# Reshaping a nanobody's interface with a bacterial carrier domain

The target is a bacterial carrier domain-containing protein.

Target sequence: MTDKLEIVPERDVKEVLRRYITENFLSRAGLKGLDDTDSLMEKGIIDSTGVLELLGFIEEEFTIRVEDGEVIPDNLDSLQKLTTFIQRKLAHAGQ

Starting nanobody, numbered sequentially rather than by an antibody scheme: QVQLVESGGGLVQPGRSLRLSCAASGYSLSGSGMAWYRQAPGKQRELVASINVIGITNYADSVKGRFTISRDNGKNTVYLQMNSLKPEDTAVYYCNVRYYGYWGQGTQVTVSS

Structure prediction before any mutation:
């Protein structure tokens, strides 16, 4: 990776994630809205297969690597947790 | 109601340039990765260039250094600048919104003397 990473504001990361989750998971679950702190697993929005799809999306679209030890609910189980996690990963990649 | 419309294709001589455009309506491109694919007759569709949500680009080896993907969020449009065109670049070119399954209808590029 030789290109300089752009700084992505928290709002922009969150809205990218909201669109992806809405278009690929929320509609299939029959839900119309997603609060930032909603548990994605408890609300049935994402199952174990959905987590794998989500990881592929974020690694490709944000050019980050998610380690096995980082695949935990504290990082992934809500829009806000995902946003915080991705921003932390982007800040380190941009160093 | 999402539409992607490719334009800018045509018949050109080897060594010339073309700029393809992919204009989107009903969908904002700024929050999505975009890609250009091409398909020559009798061949499988192949990735030509991509740009992800943070602006990182990737290119097929066969076009690296000659083609440039870019986007203009104000015009909701993705471009493919194609320089030093070769007969091997002859194909139908498609734009695609990554991870969402939205495709344009394609624009023909023919490179021939």
């Amino acid at each position: 990776m030789t290109d300089k990473l752009e700084i992505v504001p928290e709002r922009d990361v969150k809205e990218v994630l909201r669109r992806y989750i809405t278009e690929n998971f929320l509609s299939r679950a029959g839900l119309k809205g997603l609060d930032d702190t909603d548990s994605l697993m408890e609300k049935g929005i994402i199952d174990s297969t959905g987590v794998l799809e989500l990881l592929g999306f974020i690694e490709e679209e944000f050019t980050i690597r998610v380690e096995d030890g980082e695949v935990i609910p504290d990082n992934l189980d809500s829009l806000q947790k995902l946003t915080t996690f991705i921003q932390r990963k982007l800040a380190h990649a941009g160093q | 109601q999402v539409q992607l419309v490719e334009s800018g294709g045509g018949l050109v001589q080897p060594g010339r340039s073309l700029r393809l455009s992919c204009a989107a309506s009903g969908y904002s491109l700024s929050g999505s990765g975009m890609a250009w694919y091409r398909q020559a007759p009798g061949k499988q569709r192949e990735l030509v260039a991509s740009i992800n949500v943070i602006g990182i680009t990737n290119y097929a080896d066969s076009v690296k250094g000659r083609f440039t993907i870019s986007r203009d969020n104000g015009k909701n449009t993705v471009y493919l600048q194609m320089n030093s065109l070769k007969p091997e670049d002859t194909a139908v070119y498609y734009c695609n919104v990554r991870y969402y399954g939205y495709w344009g209808q394609g624009t023909q590029v023919t490179v021939s003397s």

Every structure and every effect on binding here comes from a model's assessment of the interface, not from measurement.

## CDR2 and the acidic pair

Q: What do the nanobody replacements N52Y and I56Y do in CDR2?

A: Predicted binding is sharply reduced. The binder's N52 hydrogen-bonds to the target's T63 and to the backbone of its E60 and E61, while I56 rests against target L5. The model cannot place the variant reliably, but the tyrosines may be too bulky for this polar network.

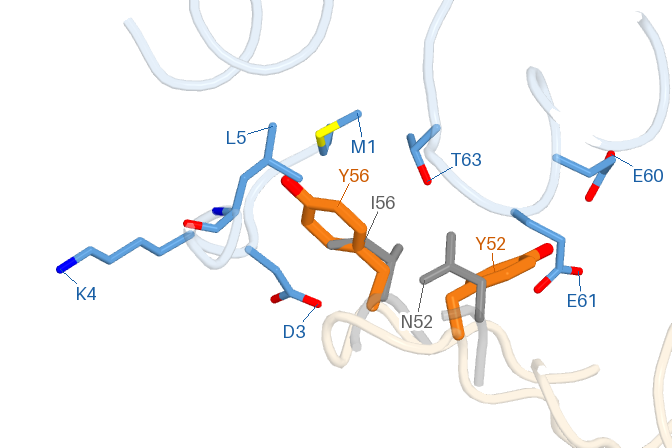
N52Y and I56Y overlaid on the earlier pose near target L5, E60, E61 and T63, with old side chains gray, new ones orange and target residues blue. Here and below, any dashes link polar atoms that lie close in one sampled model; the discussion ignores those that don't recur across predictions.

Q: What about N52Y with R98K and Y102D in CDR3?

A: This variant is far less likely to bind, by the model, and its position is uncertain. In the starting binder, R98 forms salt bridges with target E60 and E61, and Y102 grazes target E23. Lysine keeps the positive charge, whereas aspartate could repel E23. N52Y is again a suspect, though it is not isolated.

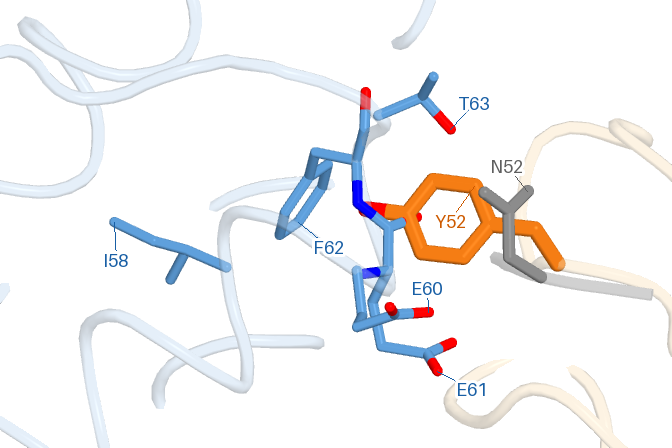
N52Y overlaid on the earlier pose beside target E60, E61 and T63.

## CDR3 and its neighbors against the helices

Q: How do R98Y and Y99L fare together?

A: They are predicted to impair binding severely. The binder's R98 supplies a countercharge to the target's glutamates, and Y99 nestles against target Y20, F57, E60 and E61. No dependable arrangement emerges, plausibly because both that charge and the ring at 99 are gone.

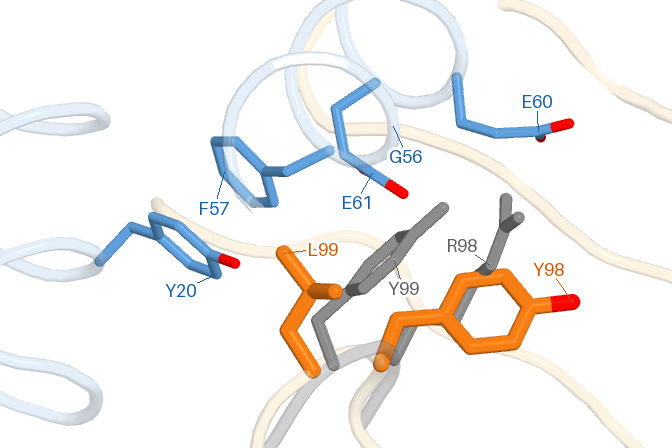
R98Y and Y99L superimposed on the earlier pose near target Y20, F57, E60 and E61.

Q: What follows from G33S in CDR1 and Y100L in CDR3?

A: Predicted binding is reduced. The backbone of binder G33 hydrogen-bonds to target E61, while Y100 lies against target R19, Y20 and E23 and bonds to the Y20 backbone. With the variant's contacts unresolved, either replacement could be responsible.

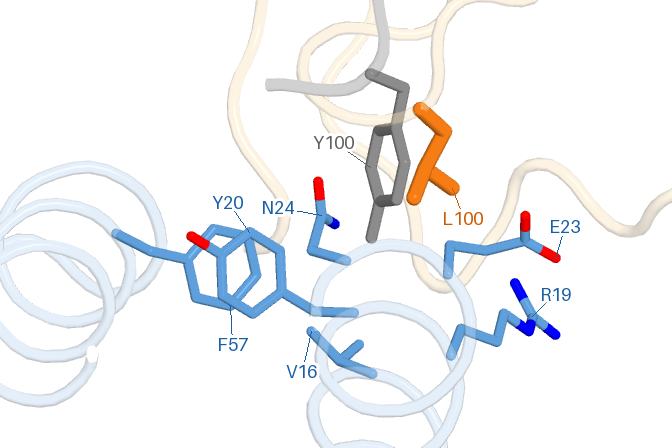
Y100L beside target R19, Y20 and E23.

Q: What happens with G33Q and R98S?

A: The model makes binding much less likely and finds no convincing placement. Serine cannot reproduce arginine's salt bridges to target E60 and E61. Glutamine may also crowd the spot where glycine, having no side chain, brings the binder's backbone close to E61.

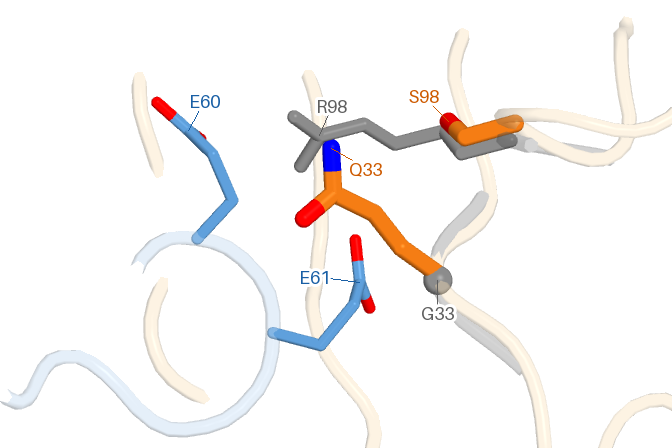
G33Q and R98S overlaid on the earlier pose by target E60 and E61.

Q: How does the binder respond to I54Y in CDR2 with Y99K?

A: Predicted binding falls steeply. The binder's I54 makes nonpolar contact with target V8 and F62, and Y99 meets the rings of target Y20 and F57. The new geometry is unclear, but a flexible, charged lysine seems a poor match for that aromatic surface, despite the nearby glutamates.

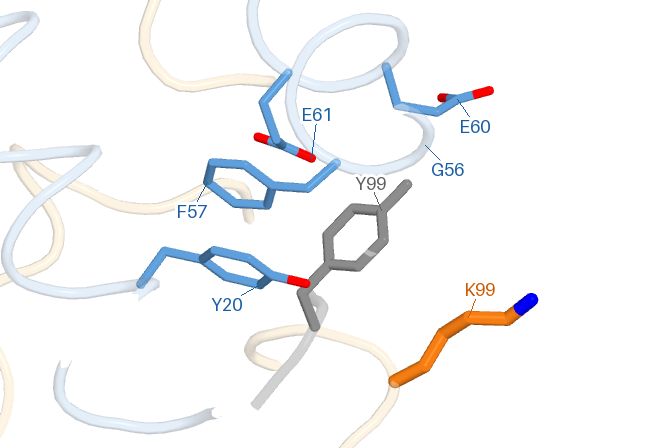
Y99K superimposed on the earlier pose among target Y20, F57, E60 and E61.

Q: What is the effect of S28L, G33L and I56V?

A: The combination is predicted to impair binding. The binder's S28 and G33 use their backbones to bond to target R19 and E61 respectively, and I56 contacts target L5. Leucine could disturb either backbone's approach, although the modelled complex is too uncertain to show this.

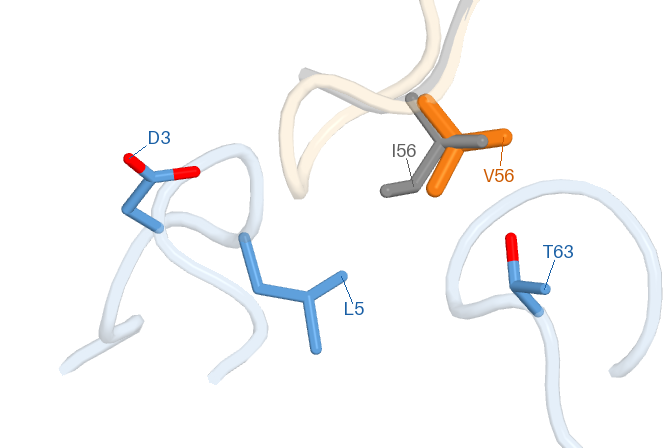
I56V near target D3, L5 and T63.

Q: Where do R98G and Y99I lead?

A: Expected binding is greatly reduced, with no settled pose. Glycine removes the charge facing target E60 and E61, and isoleucine puts a branched side chain where a flat ring meets target Y20 and F57. As with R98Y and Y99L, the effects cannot be separated.

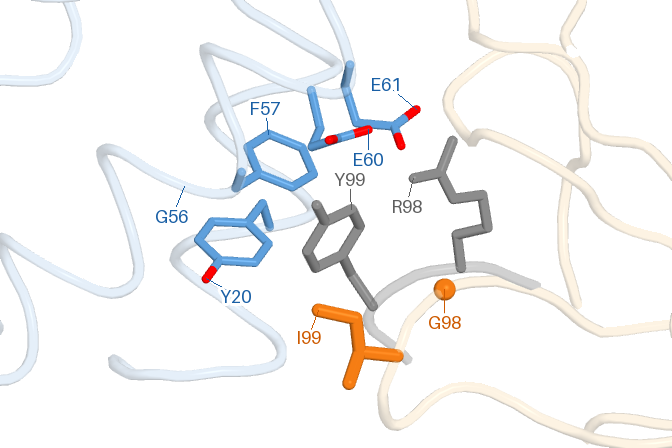
R98G and Y99I overlaid on the earlier pose near target Y20, F57, E60 and E61.

Q: And I54L with Y99T?

A: By the model, this variant is much less likely to bind. Leucine preserves the hydrophobic character facing target V8 and F62, while threonine offers far less surface to target Y20 and F57 than tyrosine does. That makes Y99T the likelier cause, though there is no trustworthy structure to confirm it.

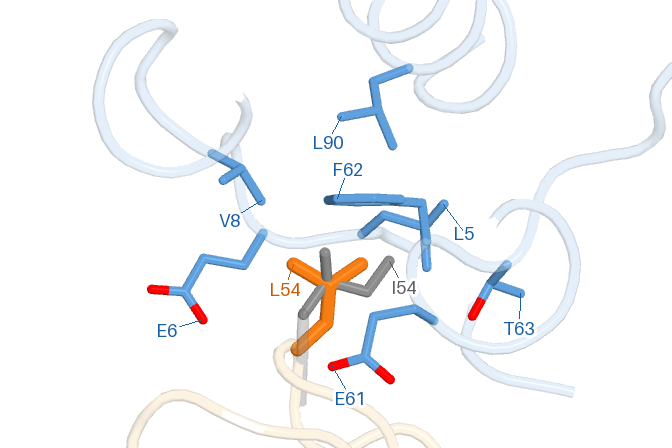
I54L beside target L5, V8 and F62.

Q: What comes of G31Y in CDR1 with Y99F?

A: Predicted binding is improved, and this variant replaces the starting design as the running best. Where binder G31 only skims target V16 and R19, Y31 lies against E15, V16 and R19. F99 retains the contacts with target Y20, F57, E60 and E61, suggesting that the ring matters more than the hydroxyl.

The binder's S28 and S32 lose their hydrogen bonds to target R19. The added surface at 31 may outweigh that cost, but neither replacement is tested alone.

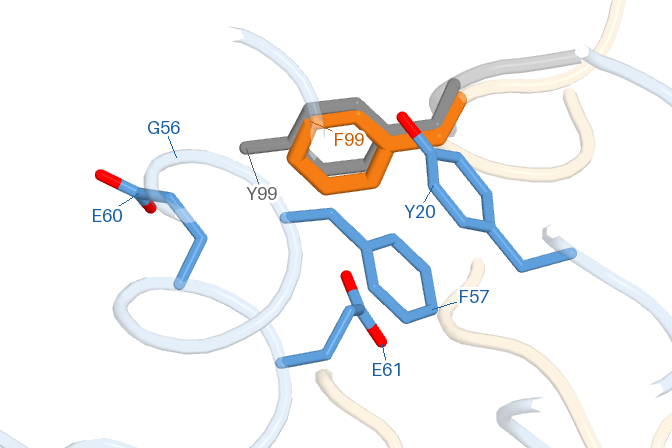
Y99F among target Y20, F57, E60 and E61.

## The CDR1 and CDR2 face

Q: What do G33E and V53S do to the running best?

A: They are predicted to impair binding heavily, leaving the nanobody's placement in doubt. Binder V53 fits against target V16, E61 and F62, and both it and G33 bond to E61 through their backbones. Glutamate probably brings bulk and like charge too near E61, while serine gives up nonpolar surface.

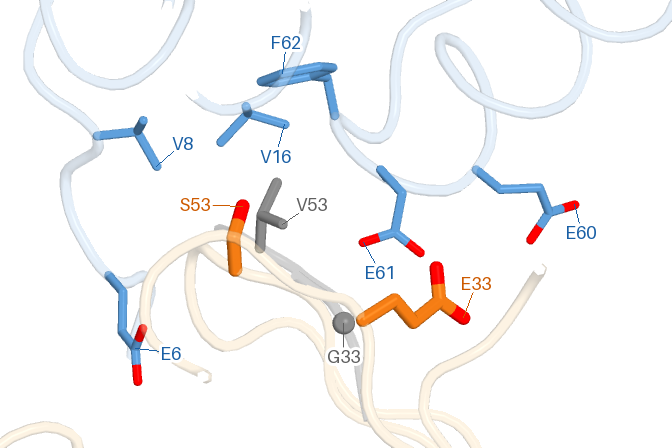
G33E and V53S overlaid on the earlier pose near target V16, E61 and F62.

Q: How do S30K, I56V and N58K play out?

A: The variant is more likely to bind, by the model, and all three carry forward. Neither S30 nor N58 of the binder has a consistent target partner, but K30 forms a salt bridge with target D12 and K58 with target E60. The shorter V56 only brushes target L5 and T63, loosening the L5 contact. Matching the acidic surface with positive charge is a plausible source of the gain.

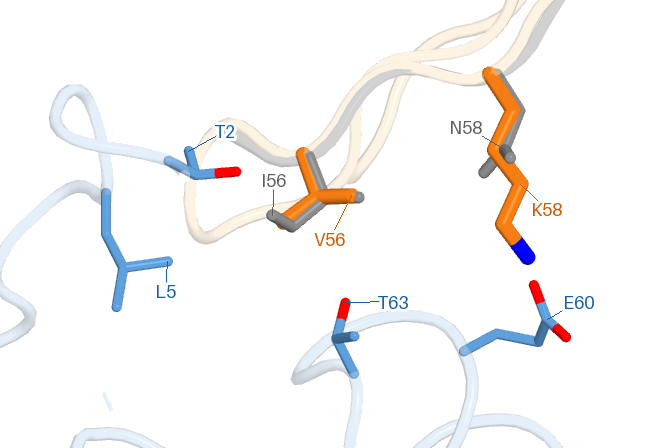
I56V and N58K near target L5, E60 and T63.

Q: What results from Y31T, S32D and N52T?

A: Predicted binding drops a long way, and the new contacts cannot be read reliably. In the running best, Y31 covers target D12, E15, V16 and R19, S32 lightly meets E61, and N52 keeps its hydrogen-bond network. The threonines may lose that coverage and bonding geometry, while aspartate could repel target E61.

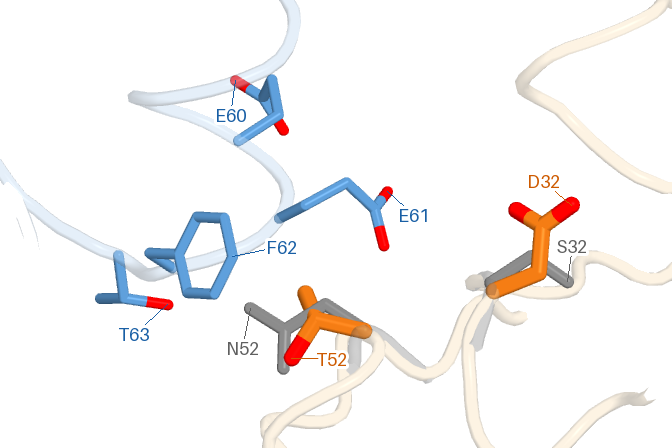
S32D and N52T superimposed on the earlier pose by target E60, E61 and T63.

## The target's F62 patch and E23 edge

Q: What happens when I54L is paired with Y100T?

A: The pair is predicted to improve binding and joins the running best. Binder I54 contacts target L5, V8 and F62 and bonds to the E6 backbone, whereas L54 keeps only F62. T100 touches target E23 but gives up tyrosine's contacts with R19 and Y20.

Elsewhere, the binder's F99 gains a backbone hydrogen bond to target N24, and Y102 settles against target E23. Binder V53 loses its bond to the target's E61 backbone, and salt bridges from binder R71 to target E6 and from R98 to target E61 disappear. CDR3 may sit more comfortably, but the contacts do not readily explain the result.

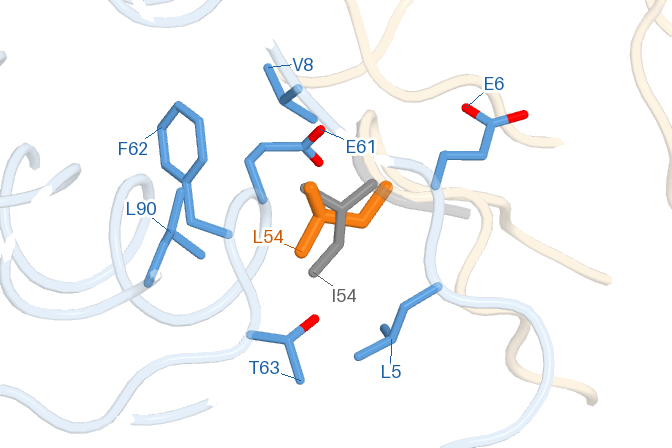
I54L with target L5, E6, V8 and F62.

Q: What about V53I and L54N?

A: Predicted binding is greatly reduced. Binder I53 keeps valine's contacts and adds target V8, while N54 exchanges nonpolar contact with target F62 for a hydrogen bond to its backbone. The contacts alone do not explain so large a drop. A polar amide may be costly on this hydrophobic patch, or isoleucine may fit too tightly.

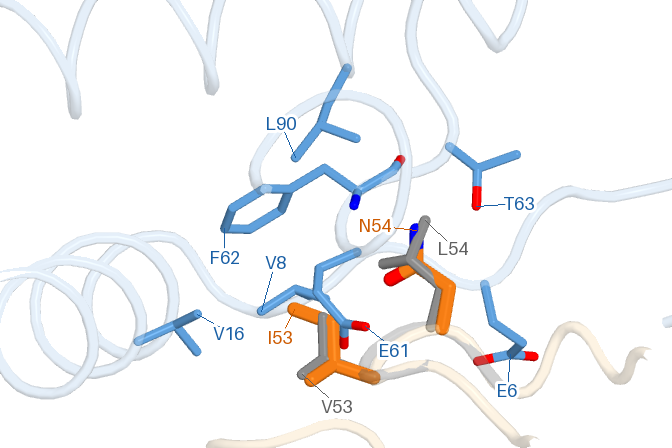
V53I and L54N near target V8, V16, E61 and F62.

Q: How do M34L in CDR1 and Y102R in CDR3 fare?

A: The model makes binding more likely, so both are kept. Binder Y102 touches and hydrogen-bonds to target E23, and R102 makes this a salt bridge. Binder Y27 also gains contact with target R19 and hydrogen bonds to R19 and E23. Position 34 has no regular target contact before or after, so the charge pair is the more direct explanation, though L34 could influence loop shape.

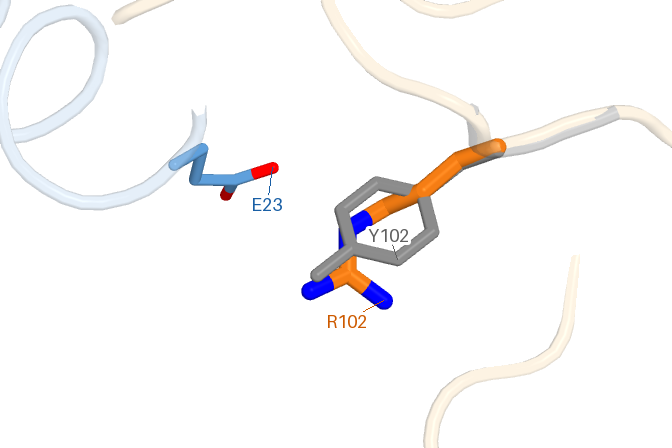
Y102R beside target E23.

## CDR3 at the aromatic patch

Q: What do R98K and F99Y do together?

A: Predicted binding is essentially unchanged, and the running best keeps R98 and F99. Binder K98 bridges to target E60 and E61, where arginine reaches only E60. Y99 retains target Y20, F57, E61 and the bond to N24 but loses E60, and binder Y27 no longer nestles against target E23. Preserving a positive charge and an aromatic ring appears sufficient here.

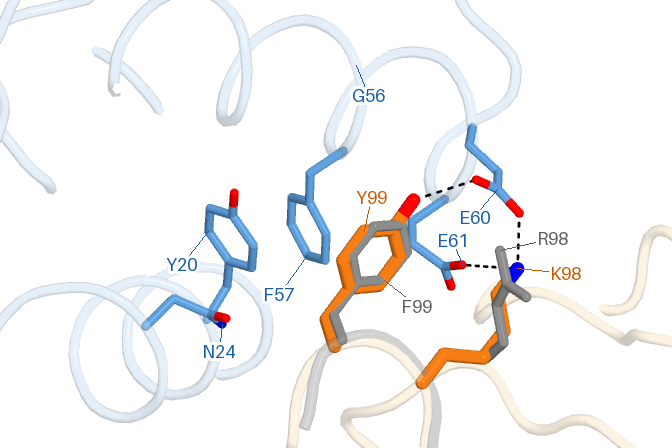
R98K and F99Y among target Y20, N24, F57, E60 and E61.

## The whole interface

The overall best design carries S30K, G31Y, M34L, I54L, I56V, N58K, Y99F, Y100T and Y102R, and its predicted binding is greatly improved over the start. In its confidently modelled interface, binder S28 and S32 again bond to target R19 and L54 reaches target V8, while the K58 salt bridge is absent.

Final sequence: QVQLVESGGGLVQPGRSLRLSCAASGYSLKYSGLAWYRQAPGKQRELVASINVLGVTKYADSVKGRFTISRDNGKNTVYLQMNSLKPEDTAVYYCNVRFTGRWGQGTQVTVSS

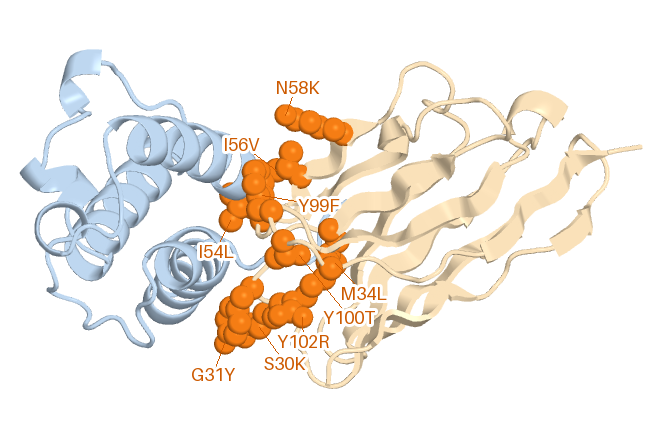
The final complex, with the target pale blue, the binder pale orange and side chains that differ from the start as orange spheres.

The predictions favor a binder centered on the target's E60 and E61, with glycine at binder position 33, asparagine at 52, and arginine or lysine at 98. They also favor phenylalanine or tyrosine at 99 against target Y20 and F57, and valine at 53 with leucine or isoleucine at 54 against target F62. Around this core, the preferred designs put tyrosine at 31 along target E15 and V16, and positive side chains at 30 and 102 facing target D12 and E23. Position 100 can be as small as threonine.

The predictions argue against adding a side chain at 33, replacing N52, losing the charge at 98 or the ring at 99, making 53 or 54 polar, and placing acidic residues beside the target's glutamates. Because every variant combines replacements, each of these preferences is an inference from the overall pattern.